# Fitting a nanobody to a methionine-rich site with charged edges

The site on redox-active disulfide protein 2 from Bacteroidales posed a mixed chemical problem. Methionines and an isoleucine offered a nonpolar surface, a glycine- and proline-containing loop offered few side chains to grip, and acidic and basic residues lay alongside. A binder had to cover the greasy parts while finding partners for any polar groups it took away from water.

All the structures and outcomes described here were predicted by a model, and none was measured in an experiment.

Target sequence: MEIKVLGPGCAKCKSTYNVIEKVLKENDIDAKLTKVDDIMEMMNYNIMTSPAVVIDEVVKLKGKVPTESEVKELLGI

Starting nanobody (VHH): EVQLVESGGGLVQTGDSLRLSCAASGSTSDIYIMAWFRQAPGKQRELVARVRRGRPPEYADFAKVRFTISRDTAKQTVYLQMSSLRPEDTAVYYCAVHTEDYLYWGQGTQVTVSS

Predicted structure:
């Protein structure tokens, strides 16, 4: 499982990364969590808004910082 | 919302220099990335250079020696100084600006380098 947090590296992007990282650690989930600030990669997903969350090449969330509960839902836990 | 105005393109000869400008206006206080991209006919758009808040400038390999990106924070303008231009630098050059929430593109400015 690969999870990408897309955005320019602002506070919202950092918060999104941190919430996901916390949920992964607390639930012992082995996933690759990556920050992506490459504009061309964002364009390949047709993403113009940030932060965004992509899981296994599927866009799951755009334009908001998820709560821990929302992250669990996206992960199926 | 951010508006981008690009200028400085044109027809030049091999070995010439050009300076491209991109002025950002509107809601510019939350700009995190200002960048230049280029797209030659039949090719994918590619990064030339970018500046990120709190980070040194970054360059594509082809640009490291000949091109310099800089910004004027007071004018919210990003520049691309291109030196020793070659025919392979012929492309439409695009300004890109990424705010906290949204990615904006300029309409592009044509640079044509004749041999």
């Amino acid at each position: 499982m690969e999870i990408k947090v897309l955005g320019p590296g602002c506070a919202k992007c950092k918060s999104t990364y941190n919430v996901i990282e916390k949920v992964l650690k607390e639930n012992d989930i082995d996933a690759k969590l990556t920050k992506v600030d490459d504009i061309m990669e964002m364009m390949n997903y047709n993403i113009m808004t940030s932060p965004a969350v992509v899981i296994d090449e599927v866009v799951k969330l755009k334009g908001k910082v998820p709560t821990e509960s929302e992250v669990k839902e996206l992960l199926g836990i | 919302e951010v508006q981008l105005v690009e200028s400085g393109g044109g027809l030049v000869q091999t070995g010439d220099s050009l300076r491209l400008s991109c002025a950002a206006s509107g809601s510019t206080s939350d700009i995190y990335i200002m960048a230049w991209f280029r797209q030659a006919p039949g090719k994918q758009r590619e990064l030339v250079a970018r500046v990120r808040r709190g980070r040194p400038p970054e360059y594509a390999d082809f640009a490291k020696v000949r091109f310099t990106i800089s910004r004027d924070t007071a004018k919210q303008t990003v520049y691309l100084q291109m030196s020793s231009l070659r025919p392979e630098d012929t492309a439409v050059y695009y300004c890109a600006v990424h705010t906290e929430d949204y990615l904006y593109w300029g309409q592009g400015t044509q640079v044509t380098v004749s041999s």

Residues were numbered sequentially along each chain, without an antibody numbering scheme. Initially, the binder's CDR1 rested on target P8 and C10, its CDR2 paired with target D37, and its CDR3 ran along target M48 to S50. Framework residues covered target I39, M40 and M43. Each variant carried substitutions in the template, the best binder so far.

## 1. Y102→R and L103→I

With Y102→R and L103→I in CDR3, the variant came out far ahead in the prediction. Tyrosine had rested on target M48 and T49, whereas arginine touched only T49. Isoleucine kept leucine's contact with target I39 and its backbone hydrogen bond to M48, but exchanged packing against M43 and M48 for M42.

Nearby, binder H98 gained a hydrogen bond to target S50, and binder E100 a salt bridge to target K12. The loop may have seated better as a whole, though neither substitution could be credited alone. Both entered the template.

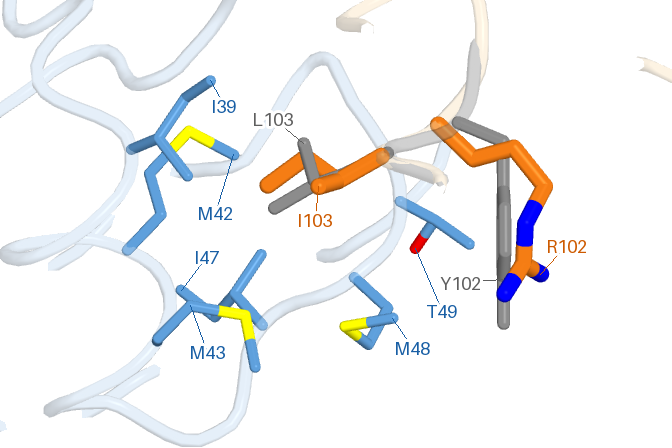
Y102→R and L103→I beside target I39, M42, M48 and T49, with old side chains gray, new ones orange and target residues blue. Here and below, any dashes link polar atoms that lie close in one sampled model; some don't hold up in repeat predictions, and the text doesn't count them.

## 2. Y32→Q and H98→T

Combining Y32→Q in CDR1 with H98→T in CDR3 made binding far less likely, by the model. The tyrosine had covered target P8 and C10, while the histidine lay against G7, P8 and M42 and hydrogen-bonded to S50. No reliable placement emerged for the variant. Replacing two rings with smaller polar groups plausibly left the target loop poorly covered, and the template was kept.

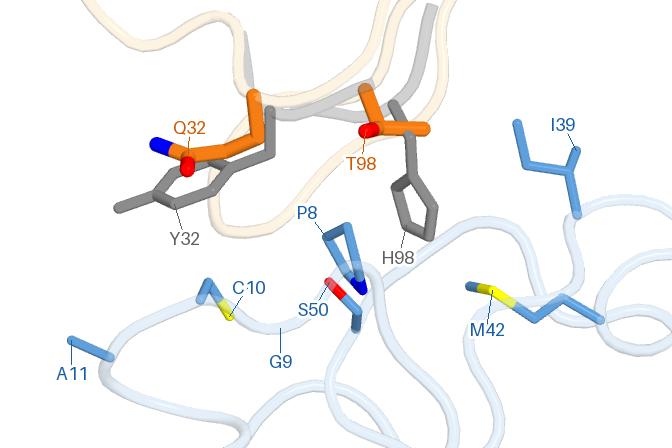
Y32→Q and H98→T with target P8, C10, M42 and S50.

## 3. I33→Y

The CDR1 substitution I33→Y fell far behind in the prediction and was discarded. Isoleucine had leaned on target P8, but with tyrosine the model could not settle on a complex. The longer, rigid side chain may not have fitted a space suited to a compact aliphatic group.

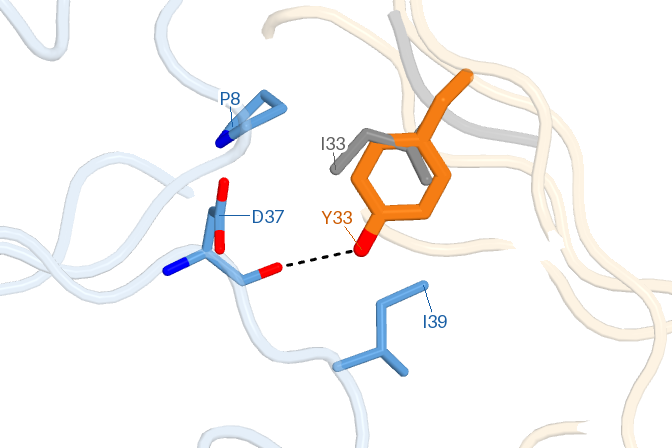
I33→Y near target P8, D37 and I39.

## 4. D30→N and R52→K

A variant carrying D30→N in CDR1 and R52→K in CDR2 was more likely to bind, by the model, and became the template. Binder position 30 made no lasting target contact in either form, and lysine preserved arginine's salt bridge to target D37. Elsewhere, binder R102 picked up contact with target M48. These small differences did not clearly explain the gain or show which substitution caused it.

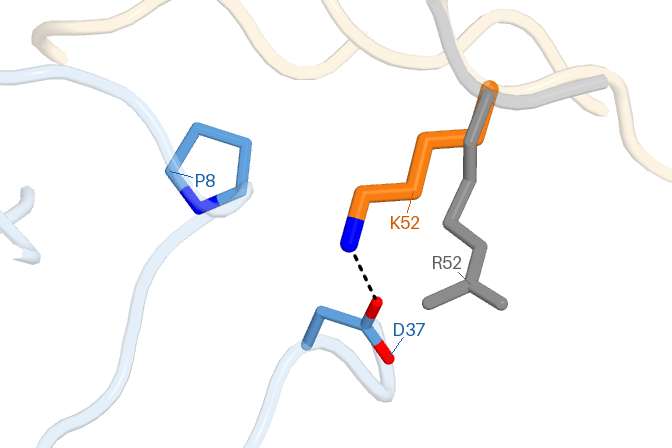
R52→K beside target P8 and D37.

## 5. R50→M and K52→N

Together, R50→M and K52→N in CDR2 put the variant far behind in the prediction. Both original residues had formed salt bridges with target D37, and the arginine had also hydrogen-bonded to its backbone. Methionine only grazed D37, while asparagine hydrogen-bonded to it and to the backbone of target P8.

Binder R55 supplied a replacement salt bridge, I33 reached target I39, and D101 added a backbone hydrogen bond with target S50. However, binder H98 lost its bond to S50, and R102 left target M48. The new contacts apparently could not replace the original pair of positive charges, and the template stood.

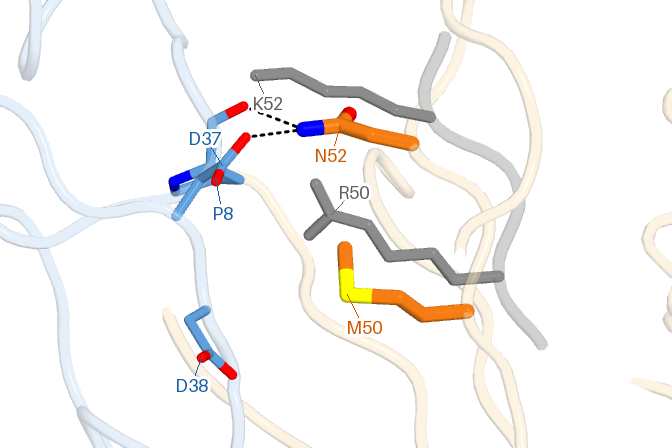
R50→M and K52→N around target P8, D37 and D38.

## 6. Y32→D

By the model, Y32→D left the nanobody far less likely to bind. The CDR1 ring had covered target P8 and C10, and the aspartate variant had no dependable bound structure. A carboxylate is costly to strip of water, and these largely nonpolar partners probably offered little in return. Tyrosine stayed.

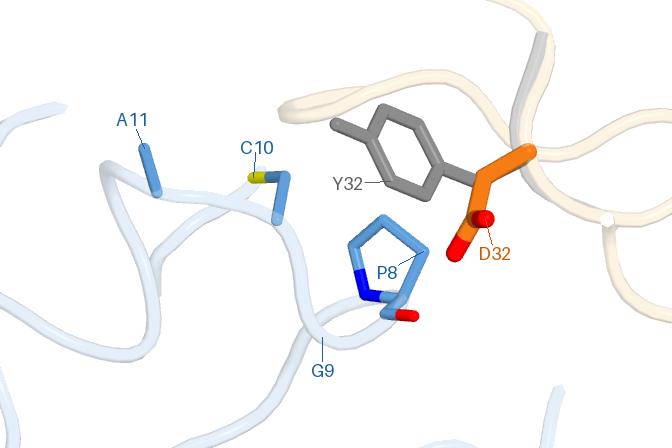
Y32→D, overlaid on the template's pose, near target P8, G9, C10 and A11.

## 7. Y32→W and T99→K

Pairing Y32→W in CDR1 with T99→K in CDR3 gave a variant that came out far behind in the prediction. Tyrosine had lain on target P8 and C10, while threonine only brushed P8 and S50. The new complex was too uncertain to interpret. Either the bigger ring or the long, charged lysine could have disturbed the fit, and neither was retained.

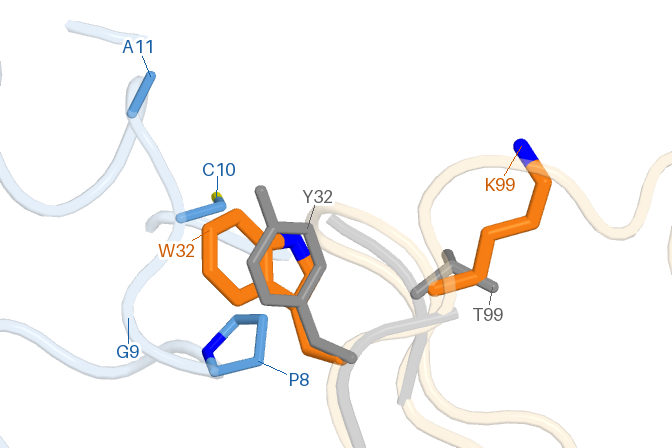
Y32→W and T99→K, overlaid on the template's pose, with target P8, G9, C10 and A11.

## 8. H98→W

The single CDR3 substitution H98→W made the nanobody far more likely to bind, by the model. Histidine had contacted target G7, P8, I39 and M42. Tryptophan kept these partners, extended its packing to target D37, D38 and S50, and retained the hydrogen bond to S50.

An indole offers a broad surface while keeping a ring NH, so it probably filled the space between the target's loop and helix more completely without sacrificing polar bonding. Binder E100 lost a backbone hydrogen bond to target S50, apparently an affordable cost. W98 joined the template.

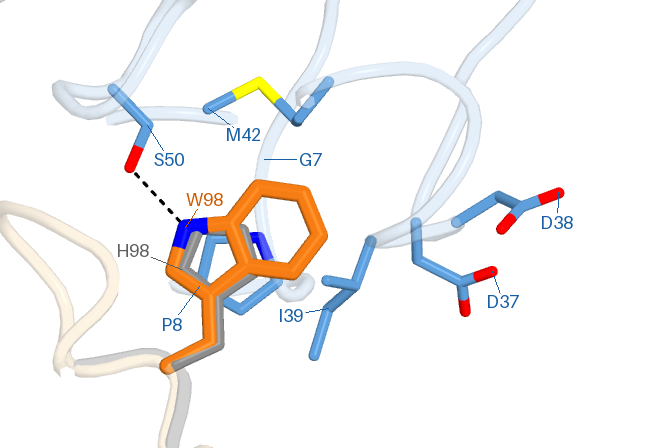
H98→W among target G7, P8, D37, D38, I39, M42 and S50.

## 9. T99→I and E100→P

The prediction placed T99→I with E100→P far behind the new template, which was kept. In CDR3, threonine had skimmed target P8 and S50, and glutamate had rested against C10. The variant could not be positioned with confidence. Proline restricts the backbone and removes its NH, which may have distorted the loop, although isoleucine could also have contributed.

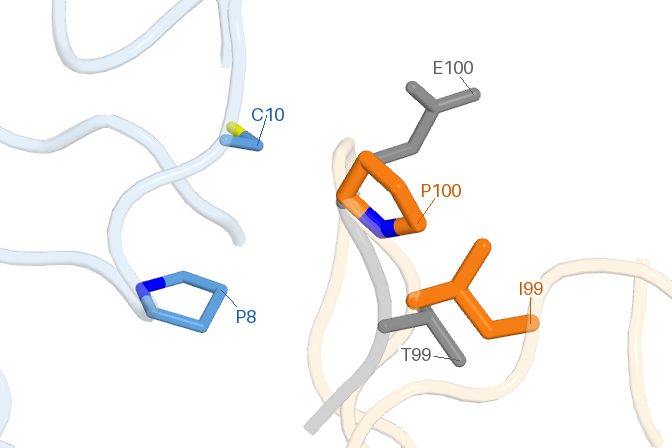
T99→I and E100→P near target P8 and C10.

## 10. Y32→G

With Y32→G, binding was far less likely, by the model, and the substitution was dropped. Glycine left no side chain to cover target P8 and C10, and no trustworthy complex emerged. Lost packing and a more flexible CDR1 were both plausible causes.

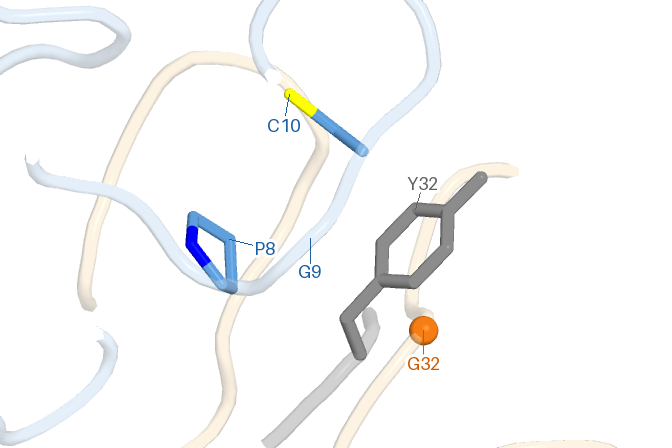
Y32→G beside target P8, G9 and C10.

## 11. Y32→V

Y32→V came out about level with the template in the prediction. Valine held on to target P8 but gave up C10, while binder K52 gained a hydrogen bond to the P8 backbone. Set beside the aspartate and glycine results, this suggested that nonpolar contact with the proline mattered more than an aromatic ring. The template kept tyrosine.

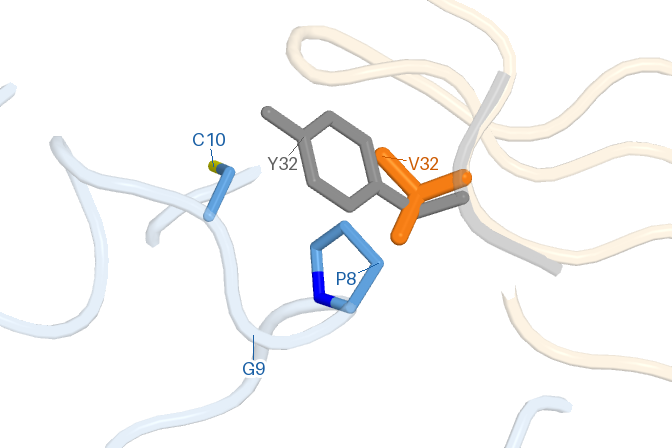
Y32→V beside target P8, G9 and C10.

## 12. K52→I and R102→Y

Introducing K52→I in CDR2 and the reversion R102→Y in CDR3 made the variant far less likely to bind, by the model. Lysine had paired with target D37, and arginine had lain across M48 and T49. The new contacts could not be established, but isoleucine cannot form a salt bridge, a plausible reason for the loss. The reversion's share was unknown, and neither substitution was adopted.

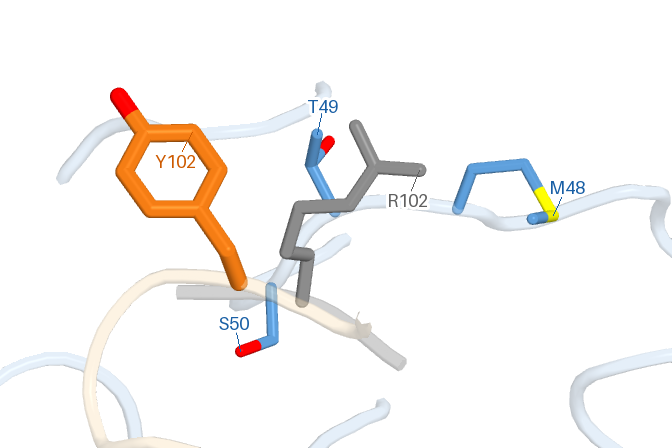
R102→Y with target M48, T49 and S50.

## 13. D101→R and R102→P

The CDR3 pair D101→R and R102→P finished far behind in the prediction and was set aside. Aspartate had formed a salt bridge with target K12 and a backbone hydrogen bond with S50, while binder R102 covered target M48 and T49. The model found no convincing arrangement for the variant. Charge reversal may have repelled K12, and proline may have bent a backbone that paired with the target's.

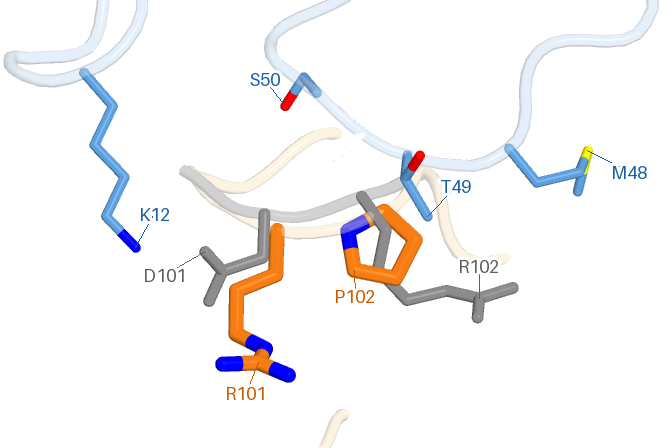
D101→R and R102→P alongside target K12, M48, T49 and S50.

## 14. T99→L and I103→V

The model rated T99→L with I103→V, both in CDR3, far less likely to bind, so the template remained. Threonine had made only glancing contact, whereas isoleucine had nestled against target I39 and M42 and shared a backbone hydrogen bond with M48. The variant's bound geometry was unresolved. Valine may have been too short, or leucine may have reshaped the loop.

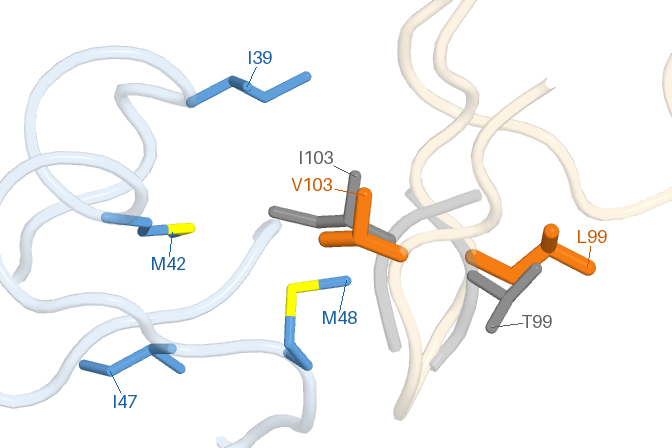
T99→L and I103→V with target I39, M42, I47 and M48.

## 15. E100→V and D101→T

Making E100→V and D101→T in CDR3 sent the variant far behind in the prediction. Valine kept glutamate's contact with target C10, and both new residues made backbone hydrogen bonds with S50, but threonine lost the salt bridge to K12. Binder R102 also left target T49, while framework R45 gained contact with target M40. The missing charge pair was a likely cost, though it was not tested alone. The template was unchanged.

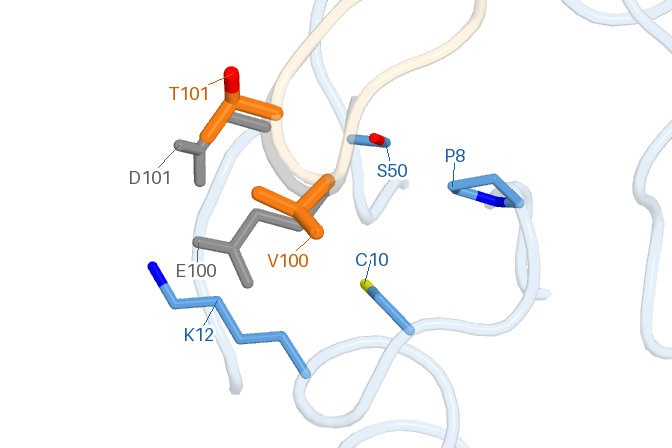
E100→V and D101→T near target P8, C10, K12 and S50.

## 16. K52→G and D101→R

K52→G in CDR2 with D101→R in CDR3 was far less likely to bind, by the model, and was not carried forward. Glycine had no persistent target contact, and arginine kept only the backbone hydrogen bond with target S50. The salt bridges these positions had made to target D37 and K12 were gone. Binder E100 regained its backbone bond to S50, seemingly too little compensation.

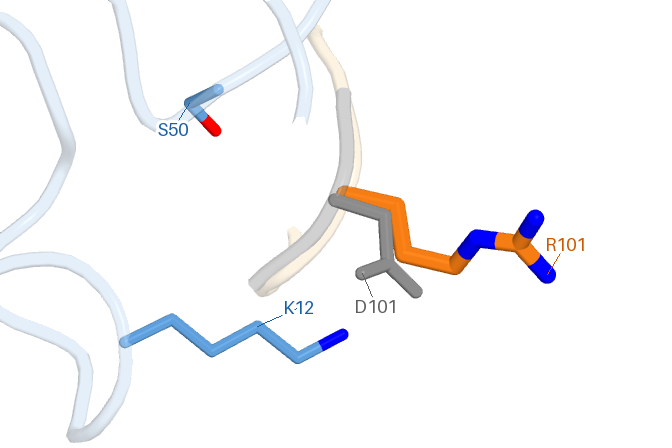
D101→R beside target K12 and S50.

## What the target asked of a binder

The best design overall was variant 8, carrying D30→N, R52→K, H98→W, Y102→R and L103→I. It came out far ahead of the starting nanobody in the prediction, with a confidently modelled interface.

Final sequence: EVQLVESGGGLVQTGDSLRLSCAASGSTSNIYIMAWFRQAPGKQRELVARVKRGRPPEYADFAKVRFTISRDTAKQTVYLQMSSLRPEDTAVYYCAVWTEDRIYWGQGTQVTVSS

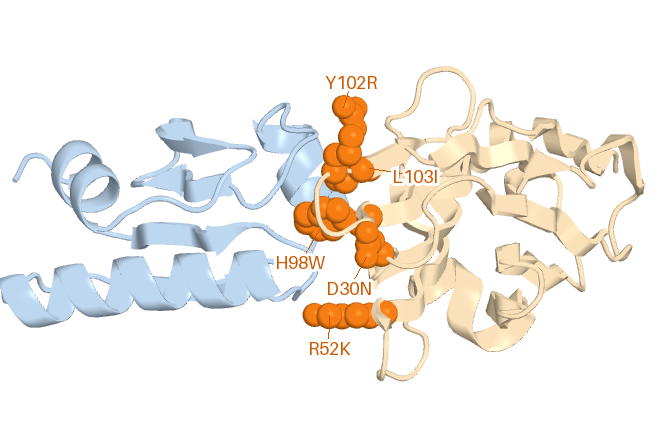
The whole final complex, with the target pale blue, the binder pale orange and side chains that differ from the start as orange spheres.

The predictions favored a nonpolar center built around binder W98, the only improvement isolated by a single substitution, which spanned target P8, I39 and M42 while hydrogen-bonding to S50. Binder I103 and the unvaried framework residues F37 and W105 covered the methionine-rich helix, and R102 lay over target M48 and T49. Against target P8, the model favored isoleucine at binder position 33 and tyrosine or valine at 32.

Around that center, the predictions favored complementary charges, with binder R50 and K52 facing target D37 and binder D101 facing target K12. The favored designs also paired the CDR3 backbone with target M48 and S50.

The model argued most directly against aspartate or glycine at binder position 32 and tyrosine at 33. On evidence from paired substitutions only, it also disfavored removing those salt bridges, enlarging binder T99, or placing proline at binder position 100 or 102.